# Mutating a minibinder against a Leptospira VapC toxin

The site posed a mixed chemical problem: a binder had to cover hydrophobic side chains set among lysines and glutamates, while also supplying hydrogen bonds to the exposed edge of a β-strand. The target was a VapC family toxin from a type II toxin-antitoxin system of Leptospira.

Target sequence: MNYLIDTHCILWCISDPEKLSKNVLKIIENSSNRIIVSSISLWEIALKIRLKKLEISGFKEENIPELLTKMNIEIMDFSGDEAILFSKFELLDHKDPFDLFLIYLSIKRNYTLISRDSVISKMKLKGFKTIW

Starting 80-residue minibinder: ALSAEDERRYERRRRRGGESPTDHILELAVRQLRFLEREAARDPTPEVLDQIRRTERTIREMLYNDEDDENDRPARVRWR

Computed backbone of the complex, before any changes:
């Protein structure tokens, strides 16, 4: 199965795997699953470090792509069409644009979104699948 | 499968009880290898066997490259 992980989960895989549920850990351990990170999540990390809203130590952010590869986690780019057509995505009850874009991509690509956020897990959207 | 030397080095590293990014990723990679080995025992396709070889390479790189690994320190992430 194809799973898209959110930005917090990327960092937890590296720094605090105990914050992942047992279910999520089993999903990542199962090598028949595709575990996917969107490049937008990497851009979010870079932006938040630049804005001093995210601090990391004990590893360098520029090493995150290499660390993901070592975990058999794939980085996926999105197309210009996928980017611009987000303007047509009508979900107005969540203010984090990065979360909104990940939800949108998961529906567009038919991926299951891995997220601990209870607001996200309660959303009722056609084609939206989430797990924790 | 990991060699006896690989297994001894892995166990020695685990006994240090480190919680660095390398320690977390190594533990995950070993679990992924065990899953693949079970899969190969049922159906040893070229794809599964290739994944085993790649996973073994990744594990060995982490086990034997510890003197230059800047990810071998405890990690912290803080959101503001």
């Amino acid at each position: 199965m194809n799973y898209l992980i959110d930005t917090h989960c990327i960092l937890w895989c590296i720094s605090d795997p105990e914050k992942l549920s047992k279910n999520v850990l089993k999903i990542i351990e199962n090598s028949s699953n595709r575990i996917i990170v969107s490049s937008i999540s990497l851009w979010e990390i870079a932006l938040k470090i630049r804005l001093k809203k995210l601090e990391i130590s004990g590893f360098k952010e520029e090493n995150i792509p290499e660390l993901l590869t070592k975990m058999n986690i794939e980085i996926m780019d999105f197309s210009g069409d996928e980017a611009i057509l987000f303007s047509k995505f009508e979900l107005l009850d969540h203010k984090d644009p990065f979360d909104l874009f990940l939800i949108y991509l998961s529906i567009k690509r038919n991926y299951t979104l891995i997220s601990r956020d209870s607001v996200i897990s309660k959303m009722k959207l056609k084609g939206f699948k989430t797990i924790w | 499968a990991l060699s006896a030397e690989d297994e001894r080095r892995y166990e020695r590293r685990r006994r240090r009880g480190g919680e660095s990014p390398t320690d977390h990723i190594l533990e995950l990679a070993v679990r992924q290898l065990r899953f693949l080995e079970r899969e190969a025992a049922r159906d040893p396709t070229p794809e599964v066997l290739d994944q085993i070889r790649r996973t073994e390479r990744t594990i060995r790189e982490m086990l034997y490259n510890d003197e230059d690994d800047e990810n071998d320190r405890p990690a912290r992430v803080r959101w503001r």

All structures and outcomes were computed rather than measured, with each change in binding reflecting how a structure prediction model rated the interface.

In the starting model, the binder's second helix ran across target Ile14, Ile28, Leu67 and Met71, and its third helix rested against target Lys70. Its C-terminal strand paired with the target backbone at Lys53, Glu55 and Ser57. A script chose the mutations and applied them to the incumbent, the best design so far.

## The second helix and the terminal strand

The first variant combined L28F and R31E in the second helix. Binder Leu28 had lain against target Ile28, Glu29 and Met71, and binder Arg31 had formed a salt bridge with Glu29. Predicted binding was reduced, and the starting design stayed. The phenylalanine additionally reached target Pro17 and Leu25, while the glutamate put a negative charge beside Glu29. Repulsion was a plausible cause, although the bulkier ring could also have contributed.

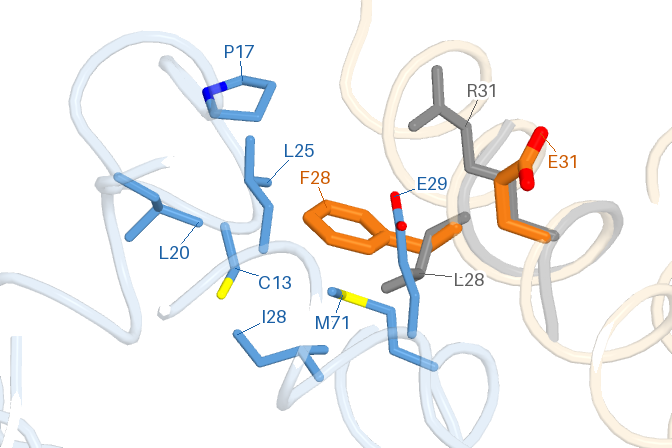
L28F and R31E are shown with old side chains in gray, new ones in orange, and target residues including Pro17, Ile28, Glu29 and Met71 in blue. These views use one predicted model apiece and draw its polar contacts as dashes; only those that persist from model to model count as bonds in the text.

Next came I25E, P74T and W79Q. Binder Ile25 had contacted target Leu67, Lys70 and Met71, while Pro74, in the binder's loop, had grazed target Ser57 and Gly58. On the binder's strand, Trp79 had occupied a pocket of target Thr7, His8, Leu11, Lys48 and Leu54, hydrogen bonding to His8. The set was predicted to be very harmful and was dropped. The binder could no longer be placed reliably, perhaps because two hydrophobic contacts had turned polar at once.

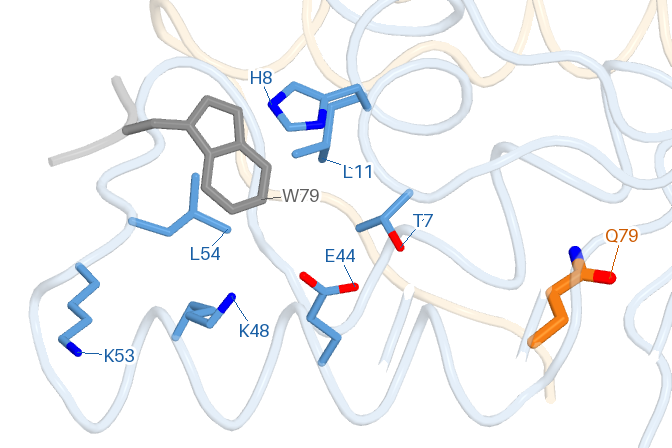
W79Q is laid onto the earlier design's pose, near target Thr7, His8, Leu11, Lys48 and Leu54.

## The third helix and the strand edge

T55R and M62L both fell in the third helix, where binder Thr55 had made no consistent contact and Met62 had leaned on target Lys70. Predicted binding improved, and this variant became the incumbent. The arginine hydrogen bonded to the backbone of Lys70 and touched target Asn72, while the leucine preserved the packing. The arginine's longer reach offered a likely explanation, but neither mutation was tested alone.

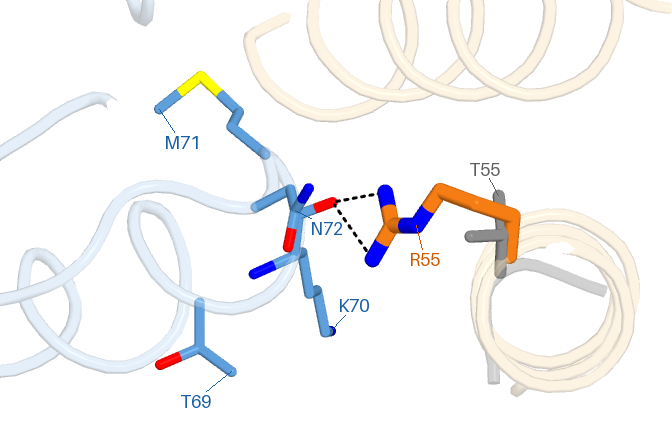
T55R is shown beside target Thr69, Lys70, Met71 and Asn72.

P74T was then paired with R78L. The proline had only brushed target Ser57 and Gly58, and binder Arg78 had shared a backbone hydrogen bond with target Glu55. The pair was predicted to be harmless, but without a gain it was not kept. The leucine retained the bond and added packing on Glu55, while contacts from binder Leu62 to target Lys70 and binder Trp79 to target Lys48 lapsed. Strand pairing uses main-chain atoms, which probably explained the tolerance.

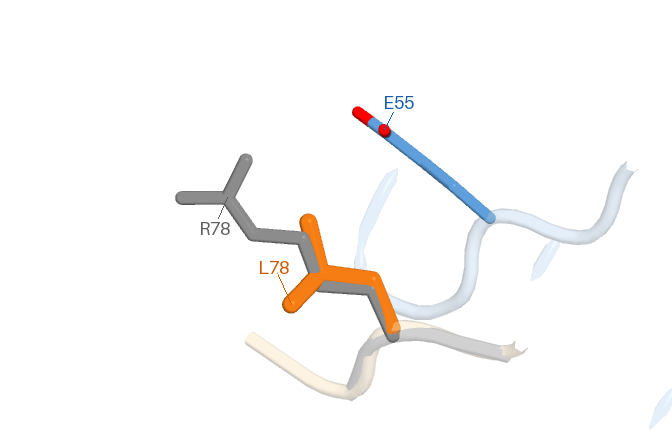
R78L is shown next to target Glu55.

## Along the second helix

H24Y, R31L and R80V came together. Binder His24 had touched target Ser15 and Pro17, hydrogen bonding to the Ser15 backbone. Binder Arg31 had formed its salt bridge with target Glu29, and binder Arg80 had paired with the backbone of target Lys53. Predicted binding was essentially unchanged, so the incumbent stood. The tyrosine and leucine kept the packing without the polar bonds, and the valine kept the backbone pairing while also touching target Glu55. The salt bridge thus appeared dispensable, suggesting that its loss alone had not caused the first variant's decline.

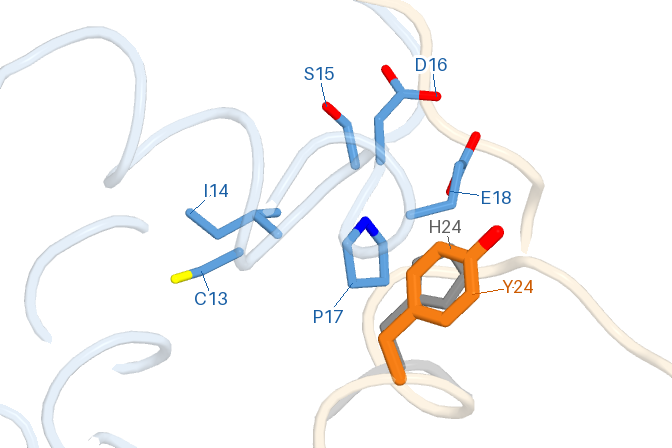
H24Y is shown against the target stretch from Cys13 to Glu18.

The following variant carried P21A, I25V and E47R. Binder Pro21 had rested on target Ile14 and Phe59, and binder Ile25 on target Leu67, Lys70 and Met71. Glu47, in the binder's third helix, had no regular partner. The combination was predicted to be helpful, and all three mutations were carried forward. The alanine touched only Phe59, the valine kept the isoleucine's partners, and the arginine stayed off the interface. Binder His24 now packed against target Ile14 and bonded to its backbone, although binder Leu28 and Gln32 gave up some contact. Smaller side chains may have let the helix settle differently, but an effect of the charge reversal could not be excluded.

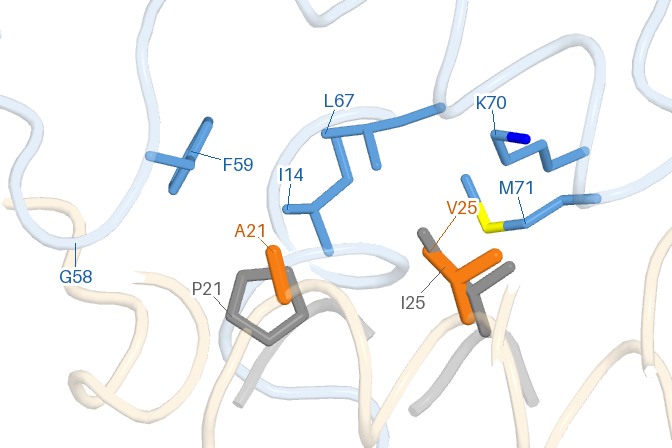
I25V and P21A are shown with target Ile14, Phe59, Leu67, Lys70 and Met71.

## The long loop and its neighbors

In the variant with S3A, T58I and N71L, only Thr58, on the binder's third helix, had been in steady contact, with target Lys70. Binder Ser3 and Asn71 lay in loops. Predicted binding was unchanged, and the incumbent remained. The isoleucine still met Lys70, the leucine found target Phe59, and binder Glu70 formed a salt bridge with target Lys60. These added contacts brought no evident benefit.

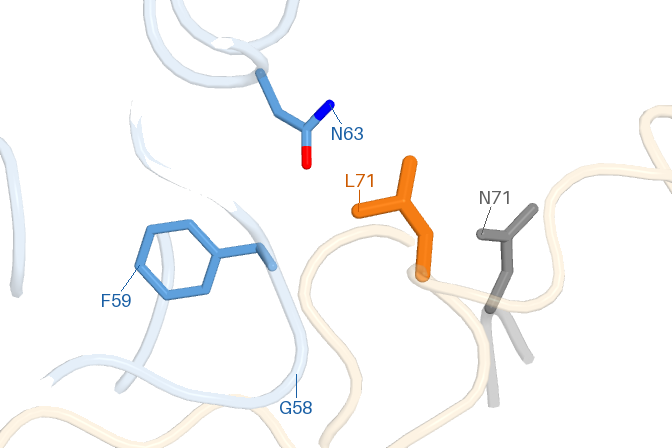
N71L is shown near target Gly58, Phe59 and Asn63.

L62R and A75G altered the binder leucine that lay against target Lys70 and the loop alanine tucked against target Ser15 and Phe59. Predicted binding was sharply reduced, and the variant was discarded. The arginine held no stable contact, and the glycine only skimmed the surface. Binder His24 also lost target Ile14, and binder Val25 lost target Leu67. A positive charge near Lys70 may have been repelled, or glycine may have loosened the loop by removing a methyl group and adding flexibility.

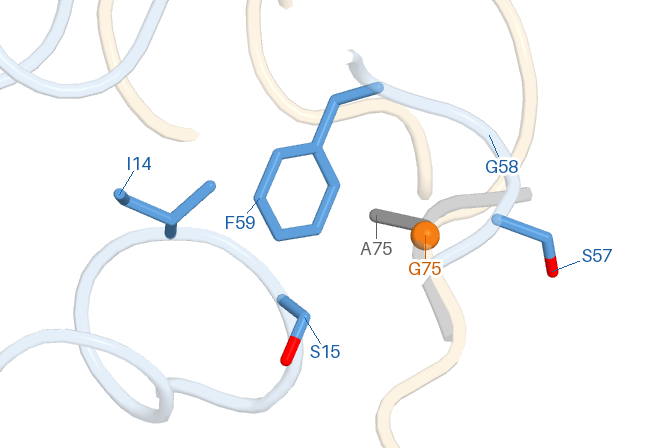
A75G is shown among target Ile14, Ser15, Ser57, Gly58 and Phe59.

F35V was tried alongside N71L. Phe35, on the binder's second helix, had covered target Glu29, Asn30 and Ser31, whereas binder Asn71 had no lasting partner. The mutations were predicted to be harmless and left the incumbent in place. The valine reached only Glu29, while the leucine again met target Phe59 and the salt bridge to target Lys60 returned. The ring seemed to matter little on this polar patch, unless the loop's gains masked its loss.

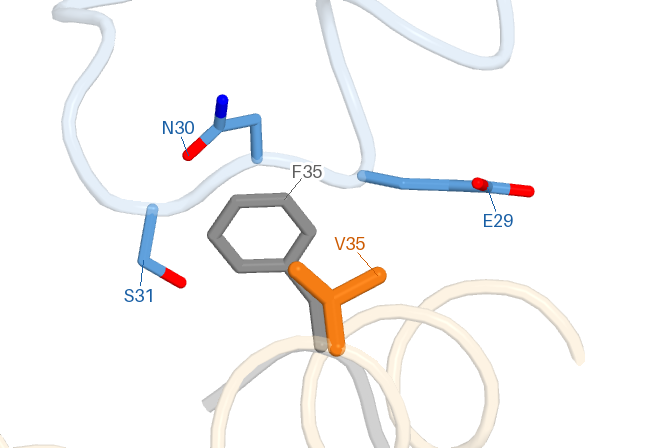
F35V is shown beside target Glu29, Asn30 and Ser31.

A75L, R78Y and W79Y spanned the junction of loop and strand. The alanine had touched target Ser15 and Phe59, the arginine had paired with target Glu55, and the tryptophan had filled the pocket at target His8. This variant was predicted to be strongly harmful and was rejected. Binder Tyr78 kept the backbone bond, but Tyr79 lost target Thr7, Lys48 and the hydrogen bond to His8. Binder Leu75 added target Gly58, while binder Val77 lost target Ile56. Tyrosine probably could not match the size and hydrogen-bond geometry of the indole, though crowding by the leucine was also possible.

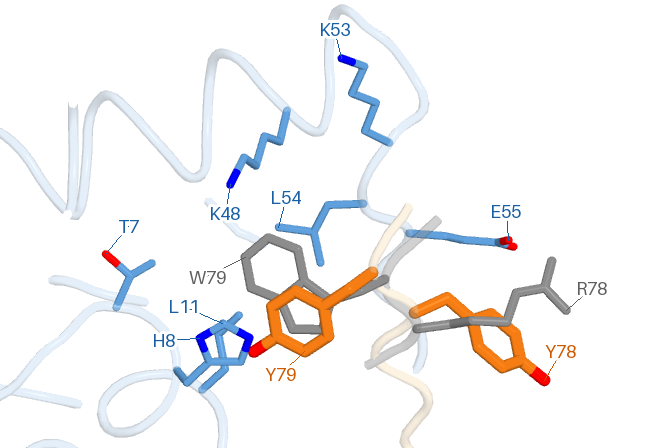
W79Y and R78Y are shown with target Thr7, His8, Leu11, Lys48, Leu54 and Glu55.

## The helical face and its periphery

Another variant brought together A21I, R38A and R78L. Binder Ala21 had touched target Phe59, binder Arg38 had made glancing contact with target Glu29, and binder Arg78 had paired with target Glu55. A large reduction in predicted binding followed, and the incumbent held. The isoleucine reached target Ile14, Phe59 and Leu67, but binder His24 lost its bond to Ile14 and its packing on Ile14 and Ser15. Binder Ala38 made no regular contact, and Leu78 kept the strand pairing. Because R78L had been tolerated earlier, the likelier cause was the isoleucine displacing the histidine, with R38A not ruled out.

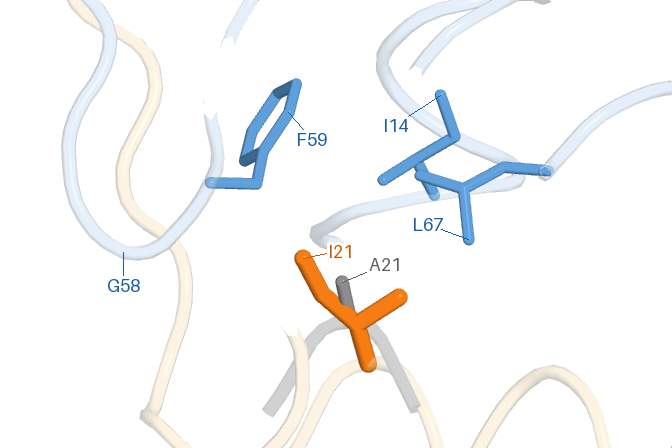
A21I is shown among target Ile14, Gly58, Phe59 and Leu67.

H24N and E27Y lay a turn apart on the second helix. The histidine had bonded to the backbone of target Ile14 and contacted Ile14, Ser15 and Pro17, while the glutamate had no settled partner. Predicted binding was unchanged, and neither was retained. The asparagine bonded to the backbones of Ile14 and Ser15, and the tyrosine lay against Pro17. Among other shifts, binder Arg38 gained a salt bridge with target Glu29, and binder Leu28 exchanged target Ile28 for Cys13. The amide apparently could stand in for histidine as a hydrogen-bond donor.

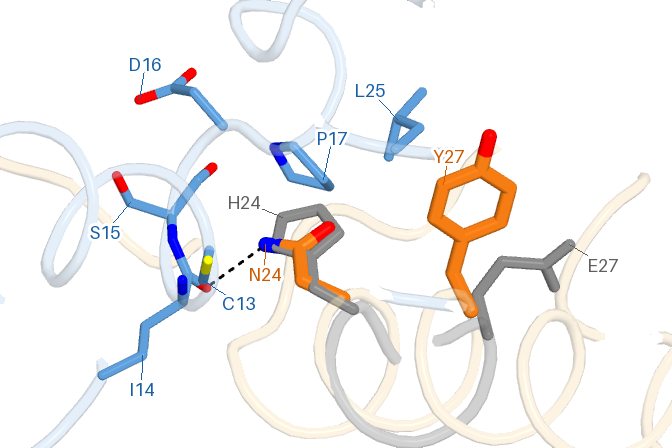
H24N and E27Y are shown near target Cys13, Ile14, Ser15, Pro17 and Leu25.

D50R and E67Q replaced acidic binder residues in the third helix and the loop, neither in sustained contact with the target. They were predicted to be harmless and were not carried forward. The new side chains also stayed clear of the target, suggesting that extra positive charge alone offered little.

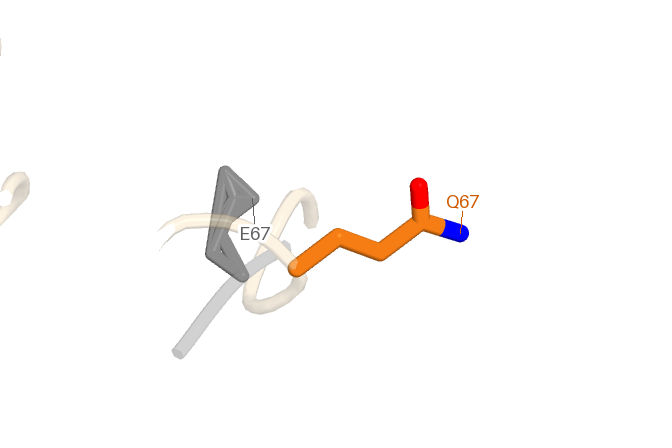
E67Q is shown with no target residue near enough to be drawn.

## Polar contacts on the helices and strand

Q32R, R38K and R80K were introduced together. Binder Gln32 had hydrogen bonded to the backbones of target Ile28 and Met71 and touched Glu29. Binder Arg38 had grazed that same glutamate, and binder Arg80 had paired with target Lys53. Predicted binding was reduced, so the incumbent stayed. Binder Arg32 kept the Ile28 bond and touched target Asn72 but lost the bond to Met71. Binder Lys38 made no steady contact, Lys80 gained a salt bridge with target Glu55, and binder Val77 lost target Ile56. Glutamine's compact amide may have bridged the two backbone segments in a way arginine could not.

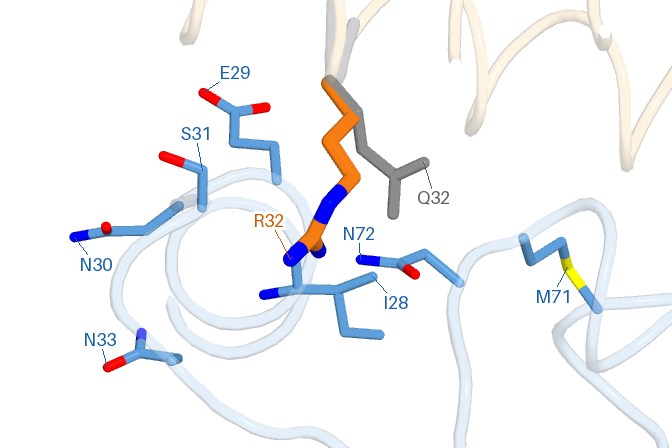
Q32R is shown with target Ile28, Glu29, Ser31, Met71 and Asn72.

R55W, R78N and W79D changed binder residues that had hydrogen bonded, respectively, to the target's Lys70 backbone, Glu55 backbone and His8. The variant was predicted to be severely harmful and was set aside. No trustworthy arrangement of the complex emerged, so new contacts could not be read. A short, charged aspartate in the tryptophan's pocket was the leading suspect, though the other mutations may have added to the loss.

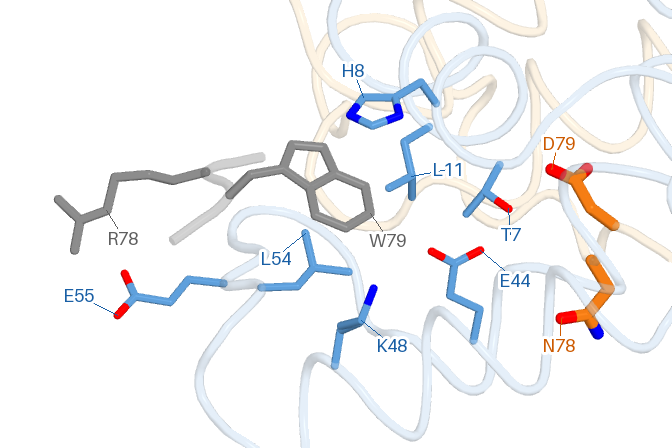
W79D and R78N are laid onto the earlier design's pose, near target His8, Leu11, Glu44, Lys48, Leu54 and Glu55.

A4D and E27Y affected positions on the binder's first and second helices that had not consistently touched the target. Predicted binding remained unchanged, as did the incumbent. The aspartate stayed off the interface, and the tyrosine again met target Pro17. Binder His24 switched its hydrogen bond from target Ile14 to Ser15, and binder Leu28 traded target Ile28 for Cys13. The contacts seemed to have been rearranged without net gain.

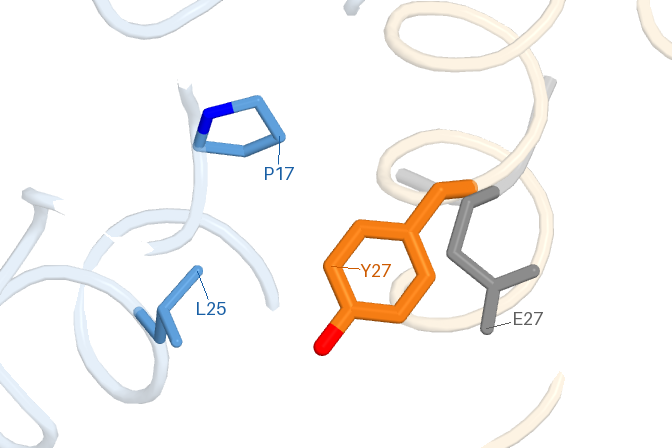
E27Y is shown beside target Pro17 and Leu25.

## The whole interface

The best design carried P21A, I25V, E47R, T55R and M62L. Its predicted binding was greatly improved over the start, and its interface was modelled with confidence.

Final sequence: ALSAEDERRYERRRRRGGESATDHVLELAVRQLRFLEREAARDPTPRVLDQIRRRERTIRELLYNDEDDENDRPARVRWR

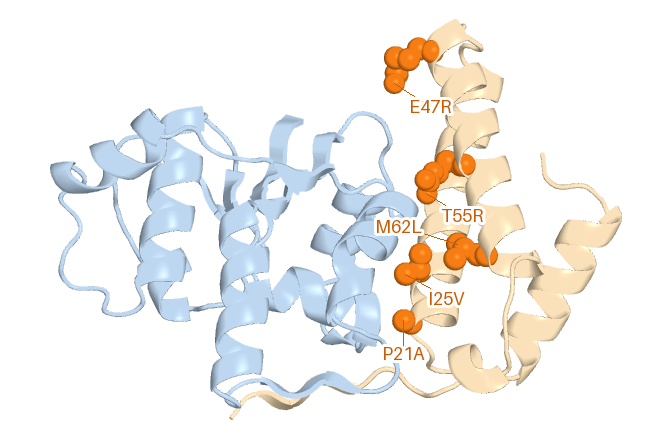
The final complex is shown with the target in pale blue, the binder in pale orange, and side chains that differ from the start as orange spheres.

On the binder's second helix, the predictions favored compact nonpolar residues: Ala21 against target Phe59 and Val25 against target Leu67 and Met71, with binder Leu28 retained alongside. They also favored side chains that hydrogen bonded to the target backbone, namely histidine or asparagine at binder position 24, glutamine at 32 and arginine at 55. Leucine at 62 suited the contact with target Lys70. At the C-terminus, the preferred arrangement kept binder Ala75, Val77, the strand pairing and especially Trp79, since every variant that replaced it fared far worse. Binder positions 27, 35 and 78 appeared more permissive.

The predictions argued against an acid facing target Glu29, a charge at binder position 25 or 62, a bulky residue at 21, and glycine or leucine at 75. Because mutations always came in groups, each of these preferences remained an inference. Overall, the predictions favored a filled tryptophan pocket, closely fitting helices and satisfied backbone groups over extra contacts at the rim.